User: The target is a DUF4390 domain-containing protein from Gammaproteobacteria.

Target sequence: MGFIMPSCLKHKRLGIITLLFSLSSQQVCSAEFAASIPHVNITLQGSNHELNADIVYRLSPIAKEALENGIPLNWSVHIKIQQAGIFYDTTITESILSYQMQNHALLNLYSVEQAEPSSKNMFSSLTAALNYMSTLRNFHLIDQRLLQSGIKYLVAIRIQFNRETLPTPLRPMSYFNPQWALSSPWTLWQLQN

Starting minibinder: SEAREALYQALQRAFGGIDDEIFLRILRRHGFSESAQRFAMRLFREHLQMRDQLRAELEALRQ

The predicted pose of the binder on its target:
Amino acid sequence: MGFIMPSCLKHKRLGIITLLFSLSSQQVCSAEFAASIPHVNITLQGSNHELNADIVYRLSPIAKEALENGIPLNWSVHIKIQQAGIFYDTTITESILSYQMQNHALLNLYSVEQAEPSSKNMFSSLTAALNYMSTLRNFHLIDQRLLQSGIKYLVAIRIQFNRETLPTPLRPMSYFNPQWALSSPWTLWQLQN
Amino acid sequence: SEAREALYQALQRAFGGIDDEIFLRILRRHGFSESAQRFAMRLFREHLQMRDQLRAELEALRQ
Repeated sequence: MGFIMPSCLKHKRLGIITLLFSLSSQQVCSAEFAASIPHVNITLQGSNHELNADIVYRLSPIAKEALENGIPLNWSVHIKIQQAGIFYDTTITESILSYQMQNHALLNLYSVEQAEPSSKNMFSSLTAALNYMSTLRNFHLIDQRLLQSGIKYLVAIRIQFNRETLPTPLRPMSYFNPQWALSSPWTLWQLQN
Repeated sequence: SEAREALYQALQRAFGGIDDEIFLRILRRHGFSESAQRFAMRLFREHLQMRDQLRAELEALRQ
């Protein structure tokens, strides 16, 4: 199972990555600005499995500059519960949390807008806006009564930057410049049942 | 090499036939502010420079 397939750094760090690749054929390309999920804790509260997670977003200089020029940036947090199988894993549920960040330069504020539940929150700094999107607390995963005894379950989590939500003239560039590689790989966590 | 040729061809497919005047008109049609236009024009020119550098490298490899 592979989490990271297309990302290679092509810009100011290209020489370093190319050199390391030349010296070691085992080098795995990594995106300098990839998001990450450093901490995950899954608890059972009553019959509810709940997710607690910390997320780190790494805005590249180009992404930050786009935001400062009023271009909205969109991320999704994808959370899947998978039943582990002998030959393949089966997705049982999927939850998606969507965030749109926008700079309102005339107000000196950043907004973070969510679709579900619908909300719009205003922040006085980019750091505060990012921190709002950086935590999941007591997120409902699944009722334990829906799980079968003796079956292994996995929770798969990914942060996706949604290039397709960029204004149309910028979309082609977003696929060529690794400073737009803002997503995370999929990470897997065992669900204890 | 093959990876550089593929990237060059992709840049040509995306941006071939588009000069600064055409791209700026597209930005204005999409309602970009003046500052967003300057930002987007800088990115566009950087991608054209990347394409031109790739072409030069590929031509040198054929010598």

Every structure and outcome here comes from a prediction model, with no binding measured.

What happens if the binder takes Phe32→His and Ser35→Thr?

Advisor: Predicted affinity falls sharply. In the parent sequence, loop residue Phe32 rests against target Pro167, Pro169 and Leu170, while Ser35 in helix 3 hydrogen-bonds to target Asn69. Histidine may be too polar for that nonpolar patch, or threonine's methyl may crowd the hydrogen bond. The candidate has no reliable placement, so the cause stays open.

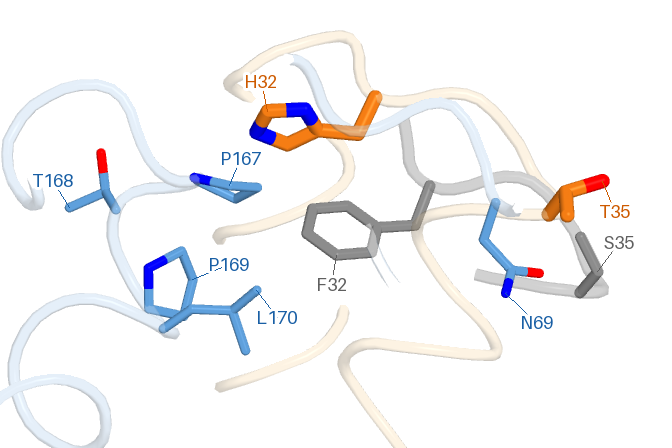
Phe32→His and Ser35→Thr near target Asn69 and Pro167 to Leu170, with old side chains gray, new ones orange and target residues blue. The close-ups each come from a single predicted structure, whose polar contacts are dashed; the text follows the consensus of the predictions, so the two can differ.

User: What about Ala14→Ser with Phe39→Tyr?

Advisor: This is a far poorer predicted binder. Ala14 in helix 1 touches target Phe176, and Phe39 in helix 3 lies against target Glu65, Ala66 and Ile71. Each change adds a hydroxyl, which can be costly to bury without a partner. No trustworthy pose emerges to test that idea.

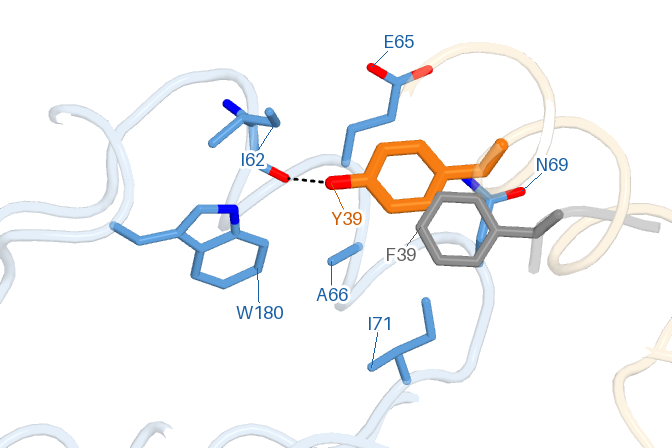
Phe39→Tyr beside target Glu65, Ala66, Asn69 and Ile71.

User: And Ala14→Arg with Leu43→Arg?

Advisor: The modelled interaction gets much weaker, and the binding position becomes uncertain. Leu43 in helix 3 normally meets target Ile62 and Met173, which, like the Phe176 beside binder Ala14, are hydrophobic. Long, charged side chains plausibly suit neither site.

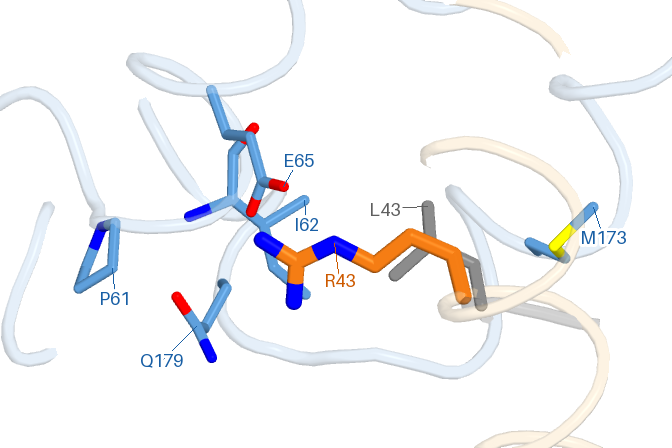
Leu43→Arg, overlaid on the parent pose, near target Ile62, Glu65 and Met173.

User: How does Ala14→Val with Phe39→Val do?

Advisor: It ranks far worse, again without a dependable pose. Both sites stay nonpolar, so greasiness alone seems insufficient. Valine has much less reach than the ring that meets target Ala66 and Ile71, and its branching is less favorable in a helix than alanine. The parent sequence is still the starting design.

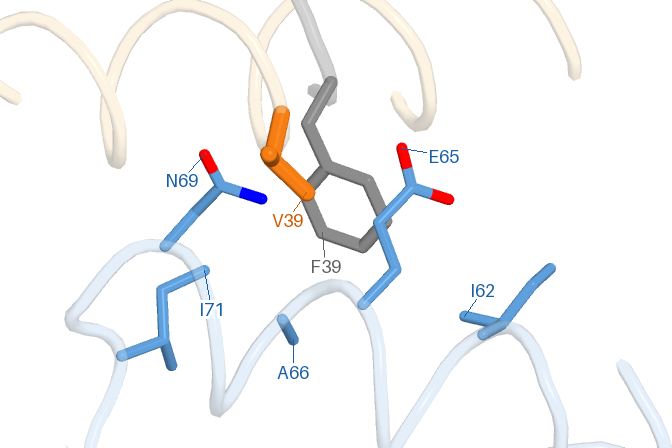
Phe39→Val beside target Ile62, Glu65, Ala66 and Ile71.

User: What do Ala10→Gly and Met50→Tyr do?

Advisor: Predicted affinity rises, and this becomes the parent sequence. Met50 in helix 3 has no consistent partner, whereas Tyr50 packs against target Phe21. In helix 1, Gly10 only grazes the target Phe176 that alanine leans on, and binder Phe15 and His47 lose contact with that ring too. The new aromatic pairing may outweigh those losses, though neither change is tested alone.

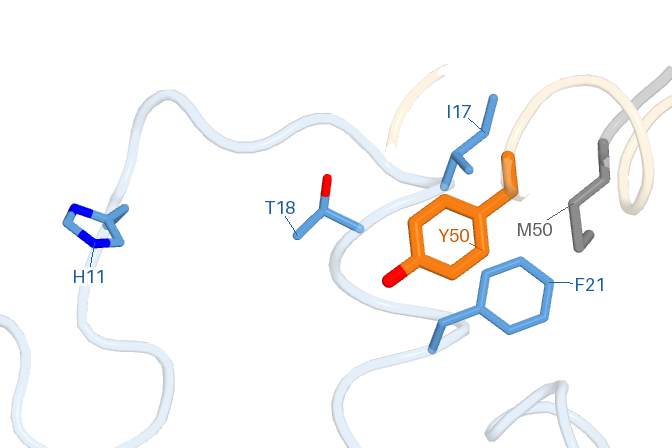
Met50→Tyr near target His11, Ile17, Thr18 and Phe21.

User: What follows from Gly10→Glu and Ser33→Glu?

Advisor: The candidate is predicted to bind much worse, and its pose moves. Glu10 makes fuller contact with target Phe176, while Glu33 in the loop gives up serine's faint touch on target Asn69. A carboxylate against a nonpolar ring could be unfavorable, so added contact need not help.

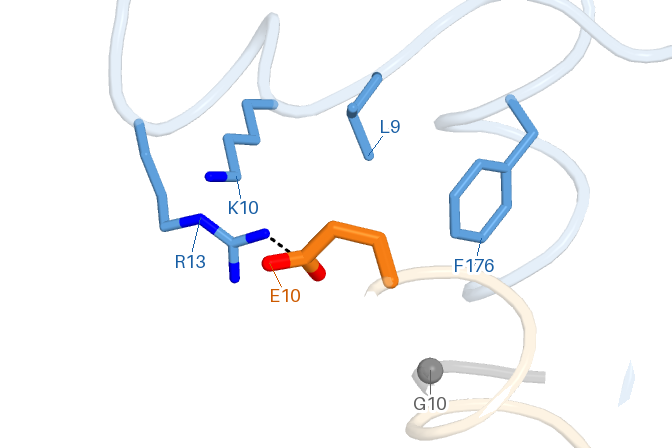
Gly10→Glu near target Lys10, Arg13 and Phe176.

User: Suppose the changes are Gly10→Gln and Phe39→Met.

Advisor: Predicted affinity falls steeply, with no credible pose. Glutamine puts a long polar side chain where glycine just skims target Phe176. Methionine replaces the rigid ring lying on target Glu65, Ala66, Asn69 and Ile71 with a flexible chain that may fill the space less well.

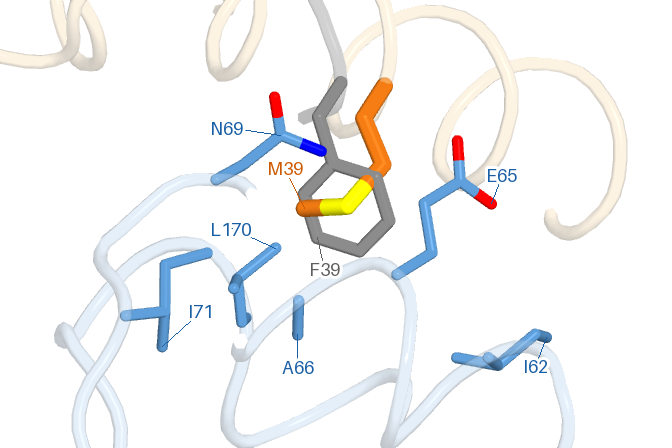
Phe39→Met among target Glu65, Ala66, Asn69 and Ile71.

User: How about Phe15→Ile with Phe44→Leu?

Advisor: That ranks far worse. Phe15 in helix 1 and Phe44 in helix 3 both contact target Met173, and methionine often packs well against aromatic rings. Removing both may loosen that grip or the binder's own core, but the candidate's placement is too uncertain to say.

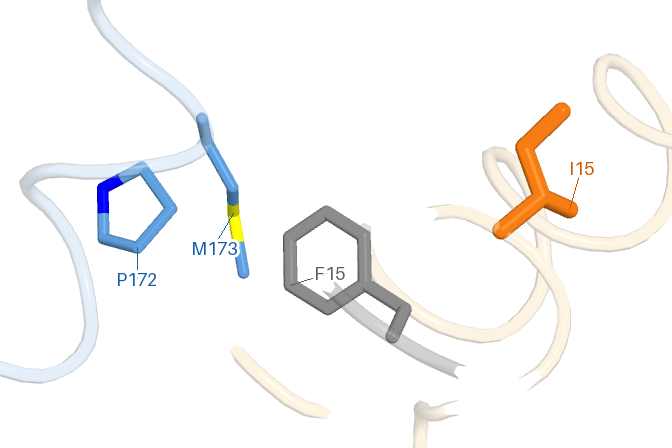
Phe15→Ile, overlaid on the parent pose, beside target Pro172 and Met173.

User: And Phe39→Tyr with Arg42→Asn?

Advisor: The modelled interaction becomes far weaker, with no convincing pose. Arg42 in helix 3 forms a salt bridge with target Glu65, which short, neutral asparagine cannot reproduce. Tyrosine again adds a hydroxyl at the site beside target Ala66 and Ile71. Both Tyr39 candidates fare badly, casting suspicion on it, although each carries another change.

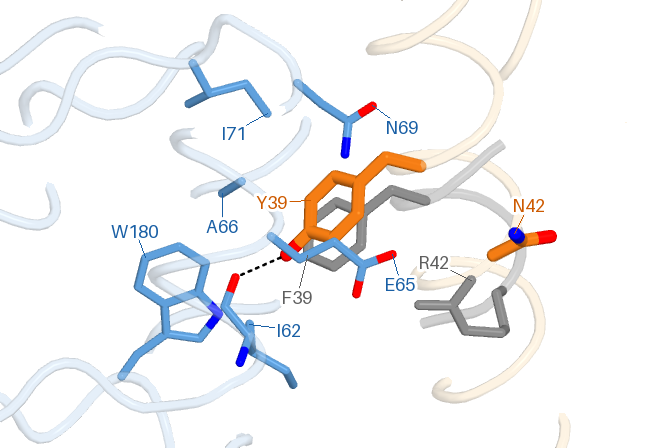
Phe39→Tyr and Arg42→Asn near target Glu65, Ala66, Asn69 and Ile71.

User: What is the effect of Leu7→Thr and Tyr50→Met?

Advisor: The result is a poorer predicted binder, with a shifted pose. Leu7 in helix 1 packs against target Phe176, which the smaller threonine hardly reaches. Met50 loses tyrosine's contact with target Phe21 and only brushes Phe176. This fits a benefit from Tyr50, but the lost leucine could also explain it.

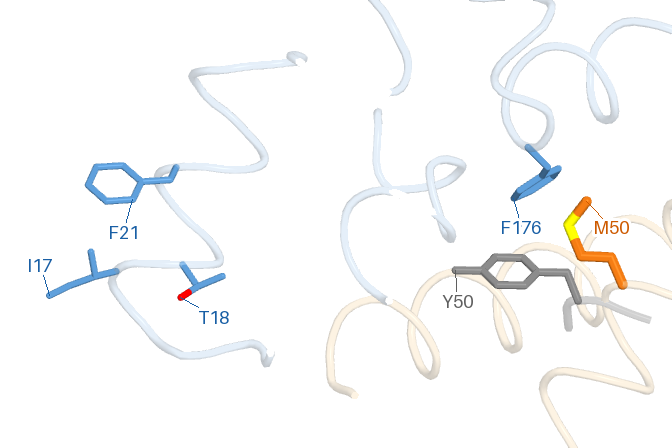
Tyr50→Met near target Ile17, Thr18, Phe21 and Phe176.

User: What about His30→Asn and Ser35→Lys?

Advisor: Predicted affinity falls a long way, and no pose is well supported. His30 in helix 2 rests on target Pro169, where asparagine would offer no ring. Lysine is probably too long to copy Ser35's hydrogen bond to target Asn69. Either loss could matter.

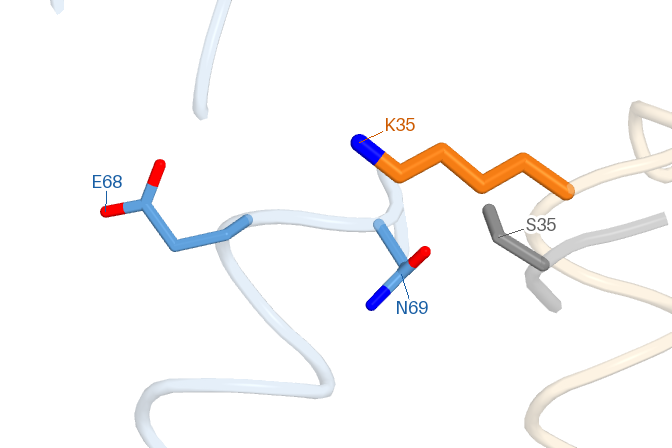
Ser35→Lys beside target Glu68 and Asn69.

User: How do Leu11→Ile and Phe23→Tyr fare?

Advisor: The modelled interaction gets stronger, so both are carried forward. Ile11 in helix 1 keeps leucine's contact with target Phe176. Tyr23 in helix 2 still packs on target Pro169 and Met173, and adds a hydrogen bond to the Pro169 backbone. The pose adjusts, and binder Phe44 leaves Met173. A hydroxyl that finds a partner is the likeliest source of the gain, though Ile11 may contribute.

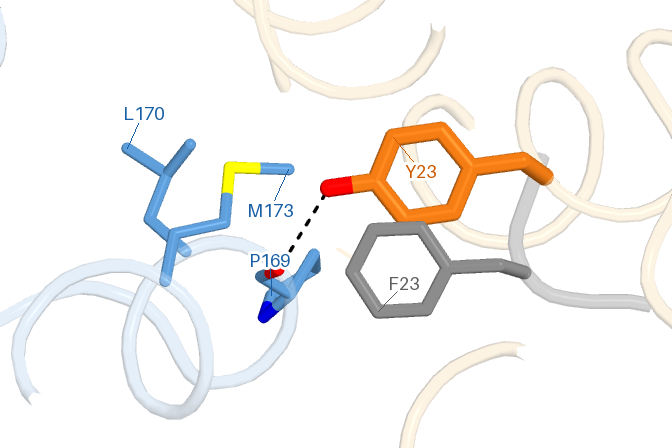
Phe23→Tyr beside target Pro169, Leu170 and Met173.

User: What happens with Phe39→Trp and His47→Leu?

Advisor: This is a better predicted binder and becomes the parent sequence. Trp39 keeps phenylalanine's contacts with target Glu65, Ala66 and Ile71, extends to Asn69, Leu170 and Trp180, and hydrogen-bonds to Glu65. Leu47 in helix 3 meets target Met173 and Phe176, as histidine does in the parent, but is nonpolar like them. As the pose shifts, binder Phe32 also reaches target Ile71. Tryptophan's broad ring and NH donor seem to suit this site in a way that tyrosine, valine and methionine may not, though Leu47 could share the credit.

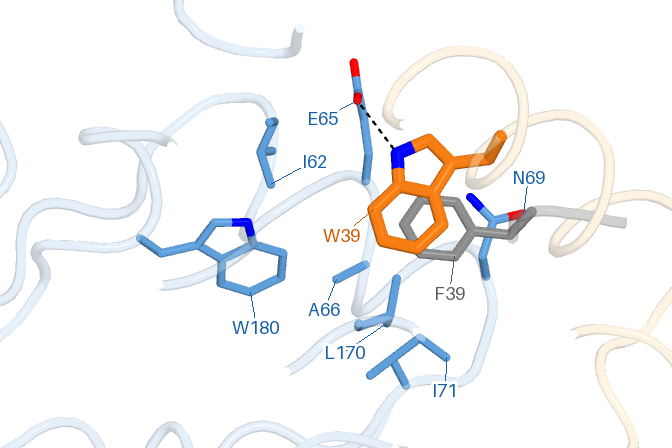
Phe39→Trp among target Glu65, Ala66, Asn69, Ile71, Leu170 and Trp180.

User: And His30→Leu with Phe44→Leu?

Advisor: It ranks worse. His30 contacts target Thr168 and Pro169, whereas leucine keeps only the proline. Leu44 sits more firmly against target Met173 than phenylalanine now does, but the pose moves and binder Leu7 loses target Phe176. Those losses may outweigh the added packing.

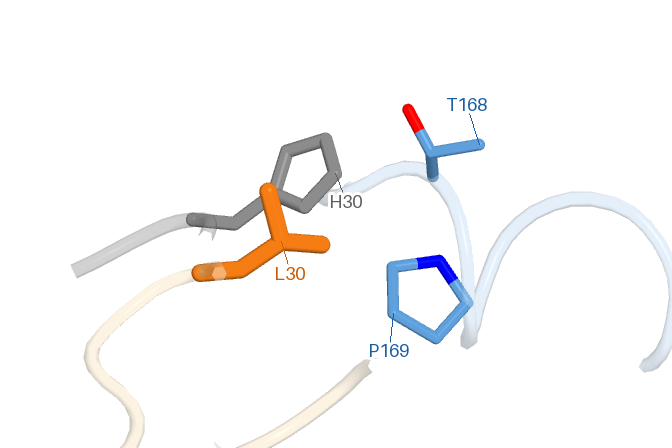
His30→Leu beside target Thr168 and Pro169.

User: What do Gly10→Ala and Phe15→Trp do?

Advisor: The candidate is predicted to bind worse. Ala10 makes fuller contact with target Phe176, and Trp15 adds that ring to phenylalanine's partners, target Pro172 and Met173. However, binder Ala14 loses Phe176 and binder Leu47 loses Met173. The extra bulk may simply displace useful neighboring contacts.

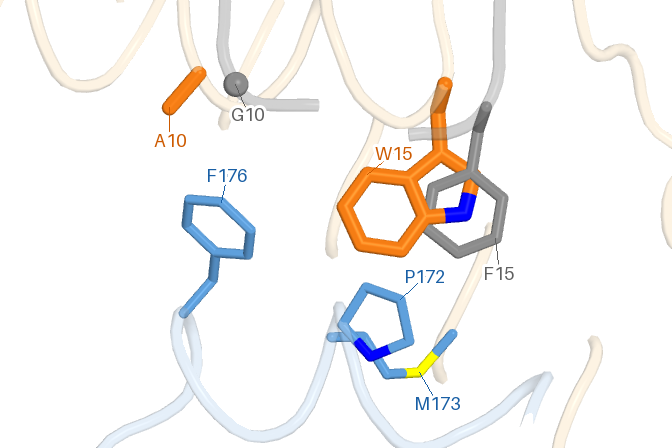
Gly10→Ala and Phe15→Trp near target Pro172, Met173 and Phe176.

User: Which design comes out best, then?

Advisor: The one carrying Ala10→Gly, Leu11→Ile, Phe23→Tyr, Phe39→Trp, His47→Leu and Met50→Tyr. It ranks far better than the start and has a confidently predicted interface.

Its sequence: SEAREALYQGIQRAFGGIDDEIYLRILRRHGFSESAQRWAMRLFRELLQYRDQLRAELEALRQ

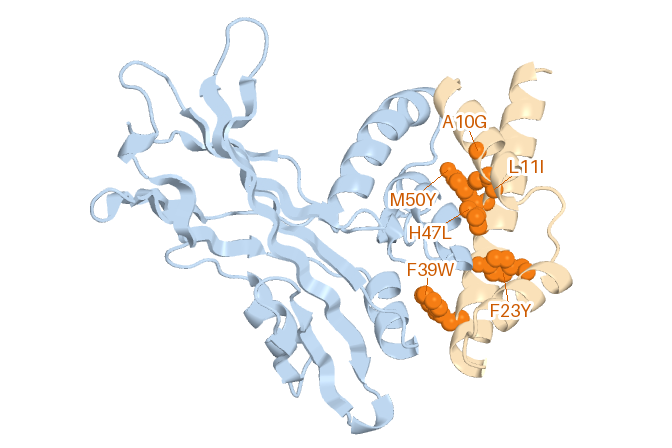
The whole final complex, with the target pale blue, the binder pale orange and side chains that differ from the start as orange spheres.

User: What does this target want from a binder?

Advisor: The predictions favor close, mostly nonpolar packing with a few well-placed polar bonds. Since the changes come in pairs, individual preferences are inferences.

Target Phe176 is covered by binder Leu7, Ile11, Ala14 and Leu47, while Phe15, Leu43 and Leu47 gather around target Met173. Target Pro169 is enclosed by binder Tyr23, Ile26, Leu27, His30 and Phe32, with Tyr23 also bonding to its backbone. These positions appear to need hydrophobic side chains or rings of the right size.

At binder position 39, the predictions favor tryptophan, which spans target Ala66, Ile71, Leu170 and Trp180 and bonds to Glu65. Nearby, they support keeping binder Arg42 for its salt bridge to target Glu65, and small Ser35 for its hydrogen bond to target Asn69, which the backbone of binder Ala36 also engages. Tyr50 is less certain, as its contact with target Phe21 is absent from the final interface.

The predictions argue against charges on the nonpolar patches, extra bulk at binder positions 10, 14 and 15, smaller side chains at 39, hydroxyls without a partner, and giving up the rings at 15, 30 and 32.